# Fitting a nanobody to a bacterial ester cyclase

Our target was a bacterial ester cyclase, or possibly one domain of it, and the site was a mostly helical patch of its surface.

The target sequence: MPTNVELIKSAVEAMNSRQLDRLVELFAPDMVRHDLAGAWPDVAGEQLSDLLGELFRGVPDLHINLLDVFGDGDRVASRIVFEGTHQGPLFGREGTGRRIAVNQLNIYRVADGKLAESWQLPDVAGFLSQIGG

The starting nanobody: EVQLVESGGGLVQPGGSLRLSCVGSGRLSGIISMGWYRQAPGQEPEFLARIFRNGLTFYADSVKGRFTISRDLAKSTVYLQMDYLKPEDTAVYYCNAVYGPTLKLAWGQGTQVTVSS

Structure prediction before any mutation:
Amino acid sequence: MPTNVELIKSAVEAMNSRQLDRLVELFAPDMVRHDLAGAWPDVAGEQLSDLLGELFRGVPDLHINLLDVFGDGDRVASRIVFEGTHQGPLFGREGTGRRIAVNQLNIYRVADGKLAESWQLPDVAGFLSQIGG
Amino acid sequence: EVQLVESGGGLVQPGGSLRLSCVGSGRLSGIISMGWYRQAPGQEPEFLARIFRNGLTFYADSVKGRFTISRDLAKSTVYLQMDYLKPEDTAVYYCNAVYGPTLKLAWGQGTQVTVSS
């Protein structure tokens, strides 16, 4: 049985390899993503998958570095940096061609061995600083 | 439900080309993403390529530059163009689809590709 921490590691691997099919197998059917930075609406189901496609359009070479991950009960916390080249729309800014490395903190709720809900906080202010404003 | 049928496999010489097709049927309006995998006997399945409904494509490093994924929305079909084929490309090739609204997964039955001199 994969641990809740192993679920997060698997999700990062699927994101980095662009295997959406592997990623969605880790989701509960009613998985909801909350964006605490207010840059995106809350999304679920196919809207969540569409958001991931738009993220890849903004940063086609996106790579996620998982820096910390730990669990307690049905919750998992993670600290990541996502990096790449700002090539298309991201956080309300058209692509600048600049390299970015954006810190992000996340909390996940796990239910029945699946990711059921997430609260994600990307460092939008840090991103804006890196692209010149 | 979405059903997928691969075709276009066969025998080809090293250095040759082959175009695989994956035709979707059923509730096609919900397809979000389609991809290709291959599996040789005794090997783990290998991811090759994926296309999102927004048009973005991604490739495994092992096939980048030789394989091209594309789609024909009018025909509900995804293709894998395979160029400069090598004997190590010999495998059964599978397509899959992620479809909504609740992110279900469908697989095809596979098509054999054999690269042999």
């Amino acid at each position: 049985m994969p641990t809740n921490v192993e679920l997060i590691k698997s999700a990062v691997e699927a994101m980095n390899s662009r295997q959406l099919d592997r990623l969605v197998e880790l989701f509960a059917p009613d998985m909801v993503r909350h964006d605490l930075a207010g840059a995106w609406p809350d999304v679920a189901g196919e809207q969540l998958s569409d958001l991931l496609g738009e993220l890849f359009r903004g940063v086609p070479d996106l790579h996620i570095n998982l820096l910390d991950v730990f669990g307690d009960g049905d919750r998992v916390a993670s600290r990541i940096v996502f990096e790449g080249t700002h090539q298309g729309p991201l956080f309300g800014r058209e692509g600048t061609g600049r390299r970015i490395a954006v810190n992000q903190l996340n909390i996940y709720r796990v239910a029945d061995g699946k990711l059921a809900e997430s609260w994600q906080l990307p460092d939008v202010a840090g991103f804006l600083s890196q692209i010149g404003g | 439900e979405v059903q997928l049928v691969e075709s276009g496999g066969g025998l080809v010489q090293p250095g040759g080309s082959l175009r695989l097709s994956c035709v979707g049927s059923g509730r096609l309006s919900g397809i979000i993403s389609m991809g290709w995998y291959r599996q040789a006997p005794g090997q783990e399945p290998e991811f090759l390529a994926r296309i999102f409904r927004n048009g973005l494509t991604f490739y495994a490093d092992s096939v980048k530059g030789r394989f091209t994924i594309s789609r024909d929305l009018a025909k509900s079909t995804v293709y894998l163009q395979m160029d400069y084929l090598k004997p190590e490309d010999t495998a059964v090739y599978y397509c899959n689809a992620v479809y909504g609204p609740t992110l279900k997964l469908a697989w095809g039955q596979g098509t054999q590709v054999t690269v042999s001199s």

Every structure and binding outcome here was computed, and none was measured. Residues are numbered sequentially along each chain, without an antibody numbering scheme.

On the target, the site combined acidic residues, including D21, E25, E46 and D50, with the nonpolar L20, V24, F27 and F56 and the basic R18 and R57. The nanobody met it with all three of its binding loops, CDR1 to CDR3, and part of its framework. Each variant was made from, and compared with, the best design up to that point, which I will call the parent sequence.

## 1. I32W/N54Y

The predicted consequence of I32W/N54Y was greatly weakened binding. In the parent sequence, I32 in CDR1 rested against target E46 and S49, while N54 in CDR2 hydrogen-bonded to target G53, E54 and R57. The variant could not be placed reliably on the target. The large rings may have crowded the interface, or the asparagine's hydrogen bonds may have been missed, but we cannot separate the mutations. Neither was kept.

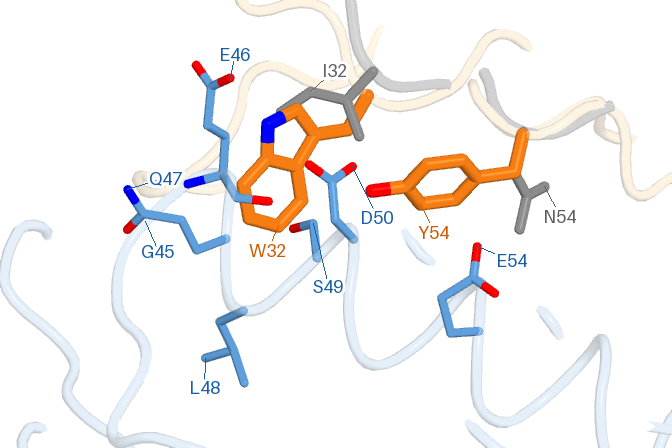
I32W/N54Y is laid onto the parent pose near target E46, S49 and E54, with old side chains gray, new ones orange and target residues blue. Dashes in these pictures mark polar contacts in a single prediction; the discussion ignores those that don't recur across predictions.

## 2. F58V/L103M

Within the binder, the F58V/L103M change decreased predicted affinity. In CDR2, F58 had touched target R18 and F56, whereas valine reached only R18. In CDR3, methionine retained the leucine's contacts with target V24, F27 and G45 but lost E46. Binder T102 gained a contact with target P29, apparently too little to offset the thinner packing. The parent sequence stayed.

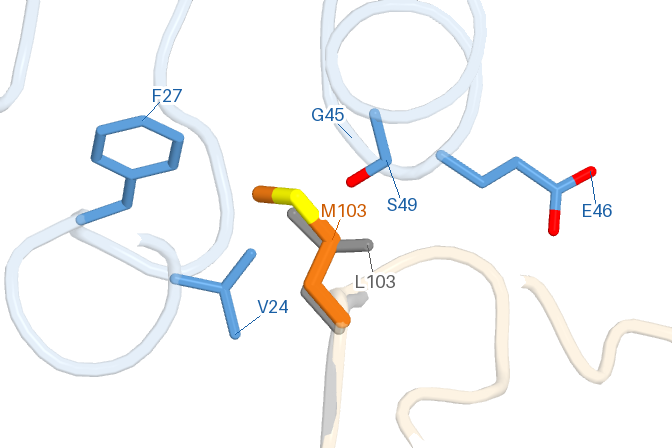
L103M is shown with target V24, F27, G45 and E46.

## 3. R53T

R53T yielded a binder expected to grip the target far less firmly than the parent sequence. This CDR2 arginine had formed salt bridges with target E46 and D50, and with threonine no dependable binding arrangement emerged. A short, neutral side chain cannot replace a long, positive one between carboxylates, so this single mutation suggested that the charge pairing was an anchor. R53 was retained.

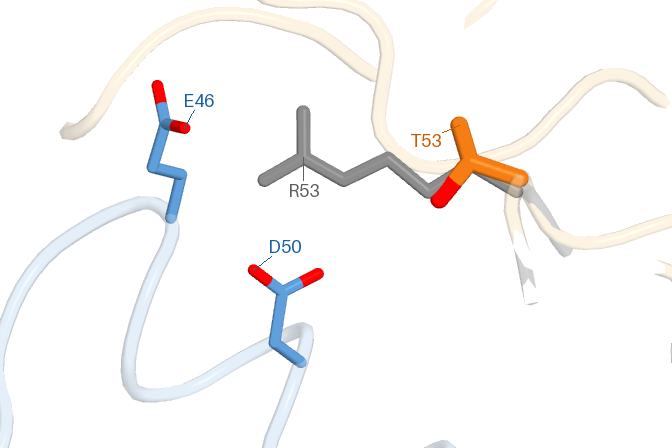
R53T is laid onto the parent pose beside target E46 and D50.

## 4. G100I

G100I resulted in much weaker predicted binding. The CDR3 glycine had only grazed target E46, yet the isoleucine variant had no trustworthy fit. So light a contact does not explain the loss. Perhaps the loop needed a backbone shape that a bulky, beta-branched residue disfavors, or perhaps there was too little room. The mutation was dropped.

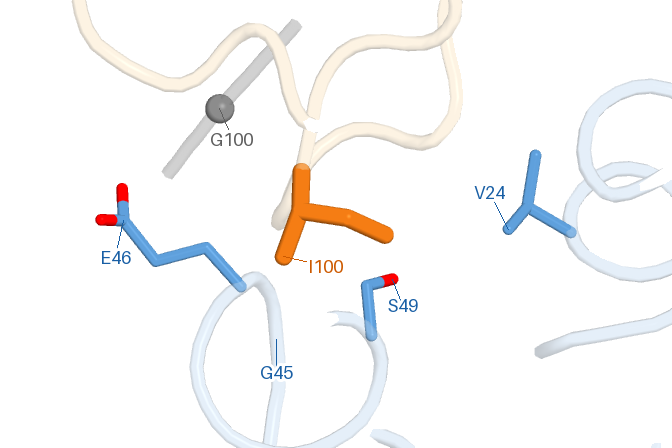
G100I is laid onto the parent pose near target G45, E46 and S49.

## 5. V98M/P101M

In CDR3, the V98M/P101M change sharply lowered computed affinity. Binder V98 had sat against target D21 and V24, and the backbone of P101 had hydrogen-bonded to that of target E46. The variant's position on the target was uncertain. A longer side chain could have overfilled the valine's space, and removing proline could have loosened the loop. Both mutations were discarded, their separate effects unknown.

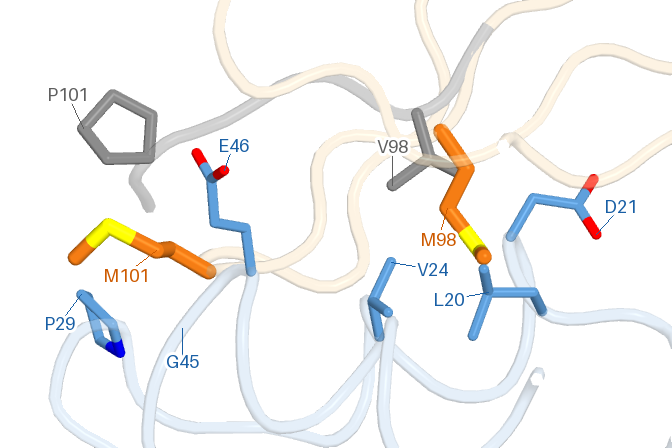
V98M/P101M is laid onto the parent pose near target D21, V24 and E46.

## 6. R50L/F52M

R50L/F52M gave a binder predicted to hold the target far more firmly, and it became the parent sequence. Both positions lie in CDR2. R50 had formed a salt bridge with target D21, and leucine instead leaned against target R18. Methionine kept the contacts of F52 with target G53 and F56 but lost L20.

How could giving up a salt bridge help? One reading is that a positive charge was costly to bury near target R18, whereas leucine could lie along that residue's hydrocarbon stem. Target D21 also still had hydrogen-bond partners in binder Y37 and N96. The flexible methionine may equally have fitted better than a ring, so the credit belongs to the pair.

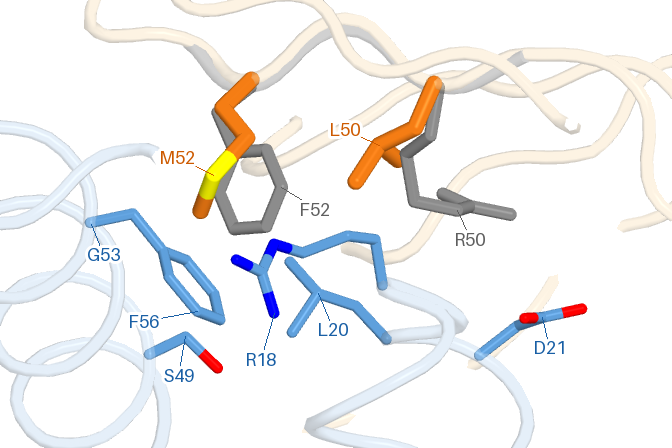
R50L/F52M is shown with target R18, L20, D21, G53 and F56.

## 7. R53E/F58L

The modelled effect of R53E/F58L was a severe weakening of binding, with no reliable placement. Glutamate put a negative charge where arginine had paired with target E46 and D50, probably turning attraction into repulsion, in keeping with the loss seen for R53T. Leucine also removed the ring that had met target R18 and F56, at an unknown cost. Neither mutation went forward.

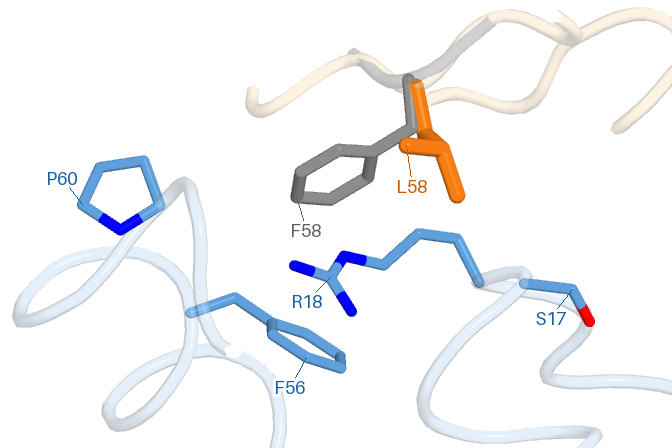
F58L is laid onto the parent pose near target R18, F56 and P60.

## 8. G100P/L105V

Within CDR3, the G100P/L105V change increased predicted affinity. Proline settled against target E46, which glycine had only brushed, and valine preserved the leucine's contacts with target D21 and E25. Binder Y37 gained packing against target Q19, as did binder L103 against target S49, while the backbone hydrogen bond from binder P101 to target E46 disappeared. The loop may have seated itself differently, though this comparison could not say which mutation helped. Both entered the parent sequence.

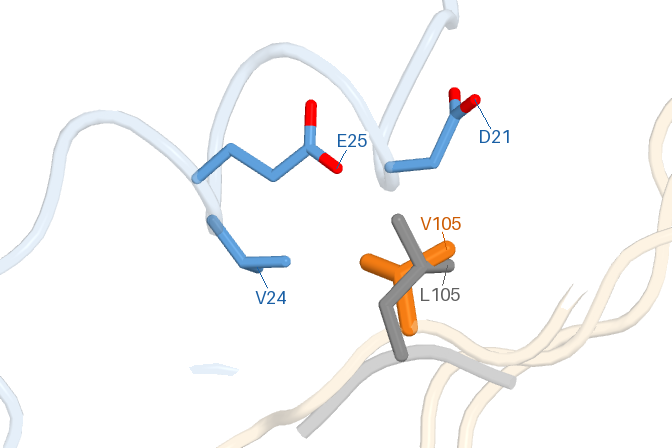
L105V is shown with target D21, V24 and E25.

## 9. L50F/V98A

L50F/V98A produced a binder with a far looser predicted grip. Binder L50 had touched target R18, and binder V98 had touched target D21 and V24, but the variant's contacts could not be assigned with confidence. Phenylalanine may have been too bulky at one position, or alanine too small to fill the other. The parent sequence was unchanged.

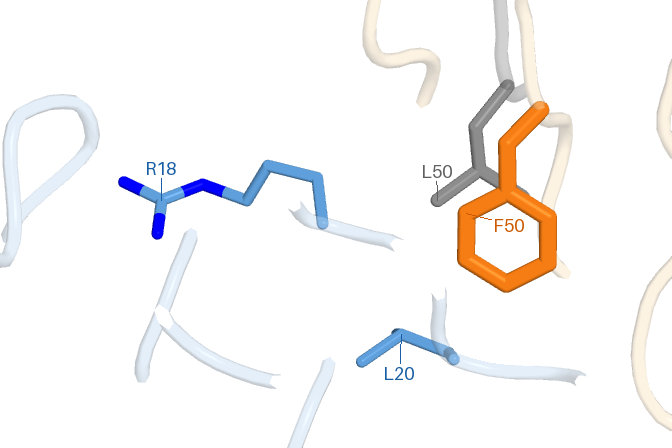
L50F is shown with target R18 and L20.

## 10. L56R/F58S

The consequence of L56R/F58S was much weaker computed binding. These CDR2 residues had both covered target F56, with binder L56 also meeting target R57 and binder F58 meeting target R18. No convincing complex emerged for the variant. Serine probably stripped away nonpolar cover, while the new arginine may have been repelled by target R57. The pair was set aside.

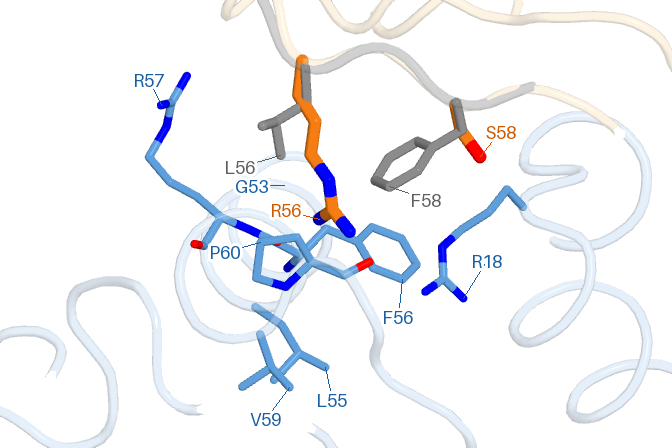
L56R/F58S is laid onto the parent pose near target R18, F56 and R57.

## 11. V105I

Within the binder, V105I greatly decreased predicted affinity. This CDR3 isoleucine still touched target D21 and E25 and now reached V24 as well, while binder N54 gained packing against target G53. Those contacts do not explain the result. The extra carbon might have strained a close fit, but what we can safely learn is that more contact need not mean a better design. Valine stayed.

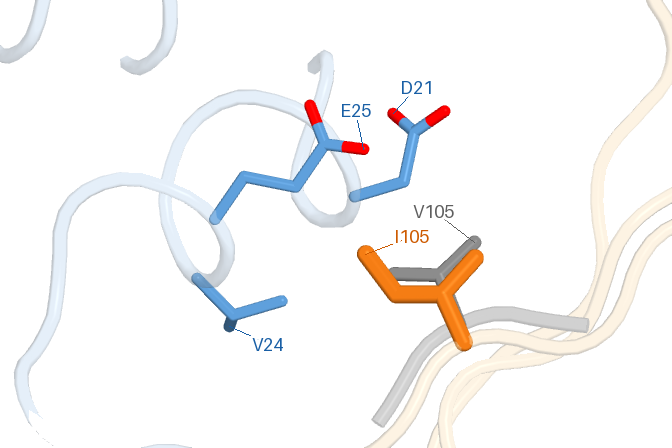
V105I is shown with target D21, V24 and E25.

## 12. F58E/N96H

F58E/N96H yielded a binder expected to hold on far less firmly, and its docking was unresolved. Glutamate put a charge where the CDR2 ring had met target R18 and F56. In CDR3, histidine replaced an asparagine that had hydrogen-bonded to target D21. Lost aromatic packing, disturbed hydrogen-bond geometry or both could account for the decline. Neither mutation was kept.

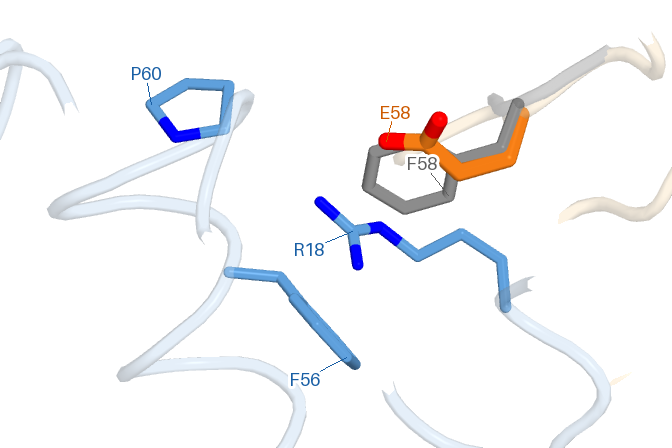
F58E is laid onto the parent pose near target R18, F56 and P60.

## 13. L56R/F58V

L56R/F58V led to a large drop in predicted binding, again without a dependable fit. Unlike the serine in variant 10, valine kept binder position 58 nonpolar, but in variant 2 it had failed to reach target F56. Arginine again replaced a leucine lying against target F56 and R57. Because L56R never appeared alone, its share of the loss remained unknown. The parent sequence stood.

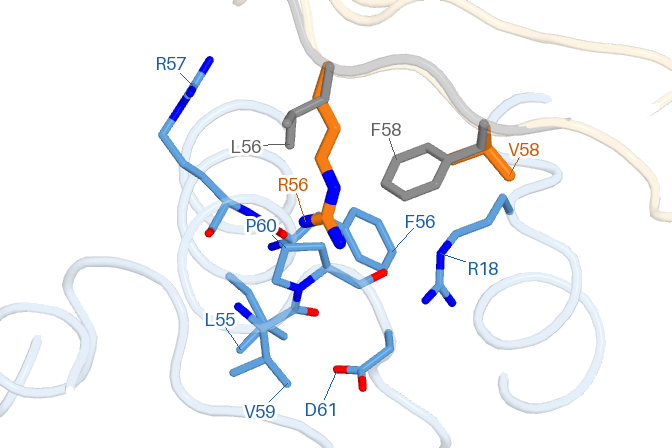
L56R/F58V is laid onto the parent pose near target R18, F56 and R57.

## 14. L50W

In CDR2, the L50W change steeply reduced modelled affinity. Leucine had nestled against target R18, whereas the tryptophan variant could not be positioned with any certainty. Here a single mutation showed that being hydrophobic was not enough. A large, rigid ring probably did not fit, which would also agree with L50F/V98A. Leucine was retained.

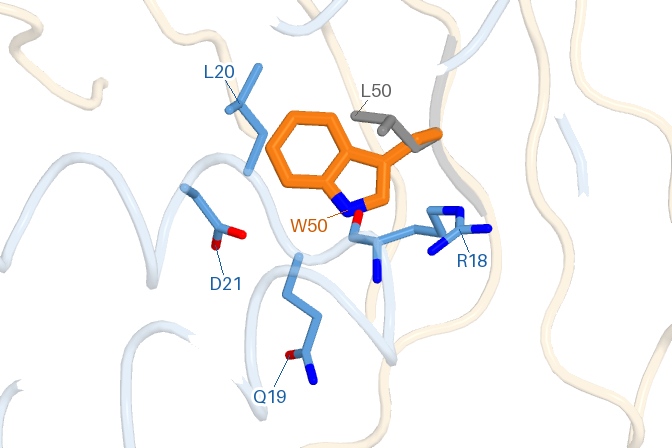
L50W is laid onto the parent pose beside target R18, Q19, L20 and D21.

## 15. P100G

P100G gave a binder predicted to grip more firmly than the parent sequence, and it was kept. Restoring the CDR3 glycine left only a glancing contact with target E46. Binder T102 lost touch with target P29, and binder L103 with target S49. In exchange, the backbone hydrogen bond between binder P101 and target E46 returned, and binder V98 reached target L20. Glycine may have let the loop align its backbone for that bond.

This also clarified variant 8. The design now differed from variant 6 only by L105V and had surpassed it, so the earlier predicted gain could be traced to the valine.

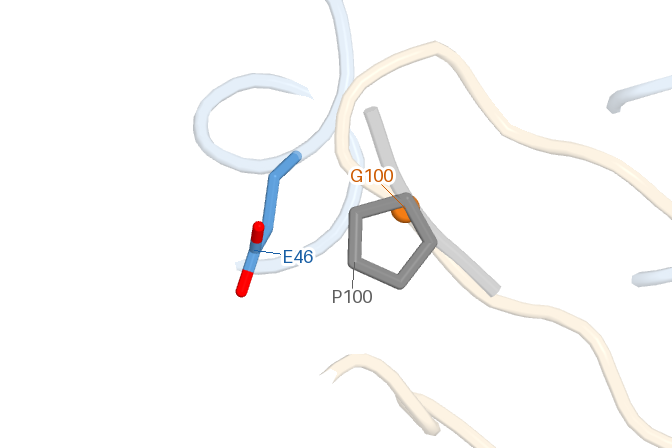
P100G is shown beside target E46.

## What this target wants

The best design overall was variant 15, which carried R50L/F52M/L105V. It was predicted to bind far better than the starting nanobody, with a confidently modelled interface.

Its sequence: EVQLVESGGGLVQPGGSLRLSCVGSGRLSGIISMGWYRQAPGQEPEFLALIMRNGLTFYADSVKGRFTISRDLAKSTVYLQMDYLKPEDTAVYYCNAVYGPTLKVAWGQGTQVTVSS

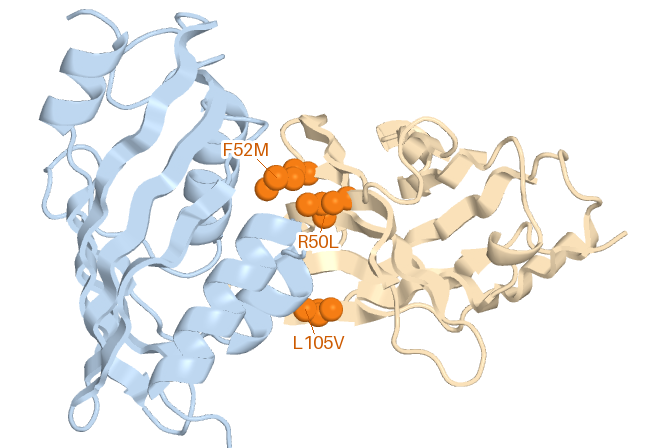
The whole final complex is shown with the target pale blue, the binder pale orange and the side chains of R50L/F52M/L105V as orange spheres.

So what did the predictions favor? In CDR2, they favored a long, positive side chain at 53, facing target E46 and D50. Around target R18 and F56, they favored nonpolar packing from binder L50, M52, L56 and an aromatic F58, although the evidence for the last three came only from paired mutations.

In CDR3, they favored glycine at 100, alongside the backbone hydrogen bond from P101, and a compact valine at 105 over leucine or isoleucine. The best design also kept nonpolar V98 and L103 against target V24, and the hydrogen-bond donors Y37 and N96 at target D21, though none of these was varied alone.

The predictions argued against removing or reversing the charge at binder position 53, putting a large ring at 50, adding bulk at 100 or 105, and trading the nonpolar pair at 56 and 58 for charged or smaller residues.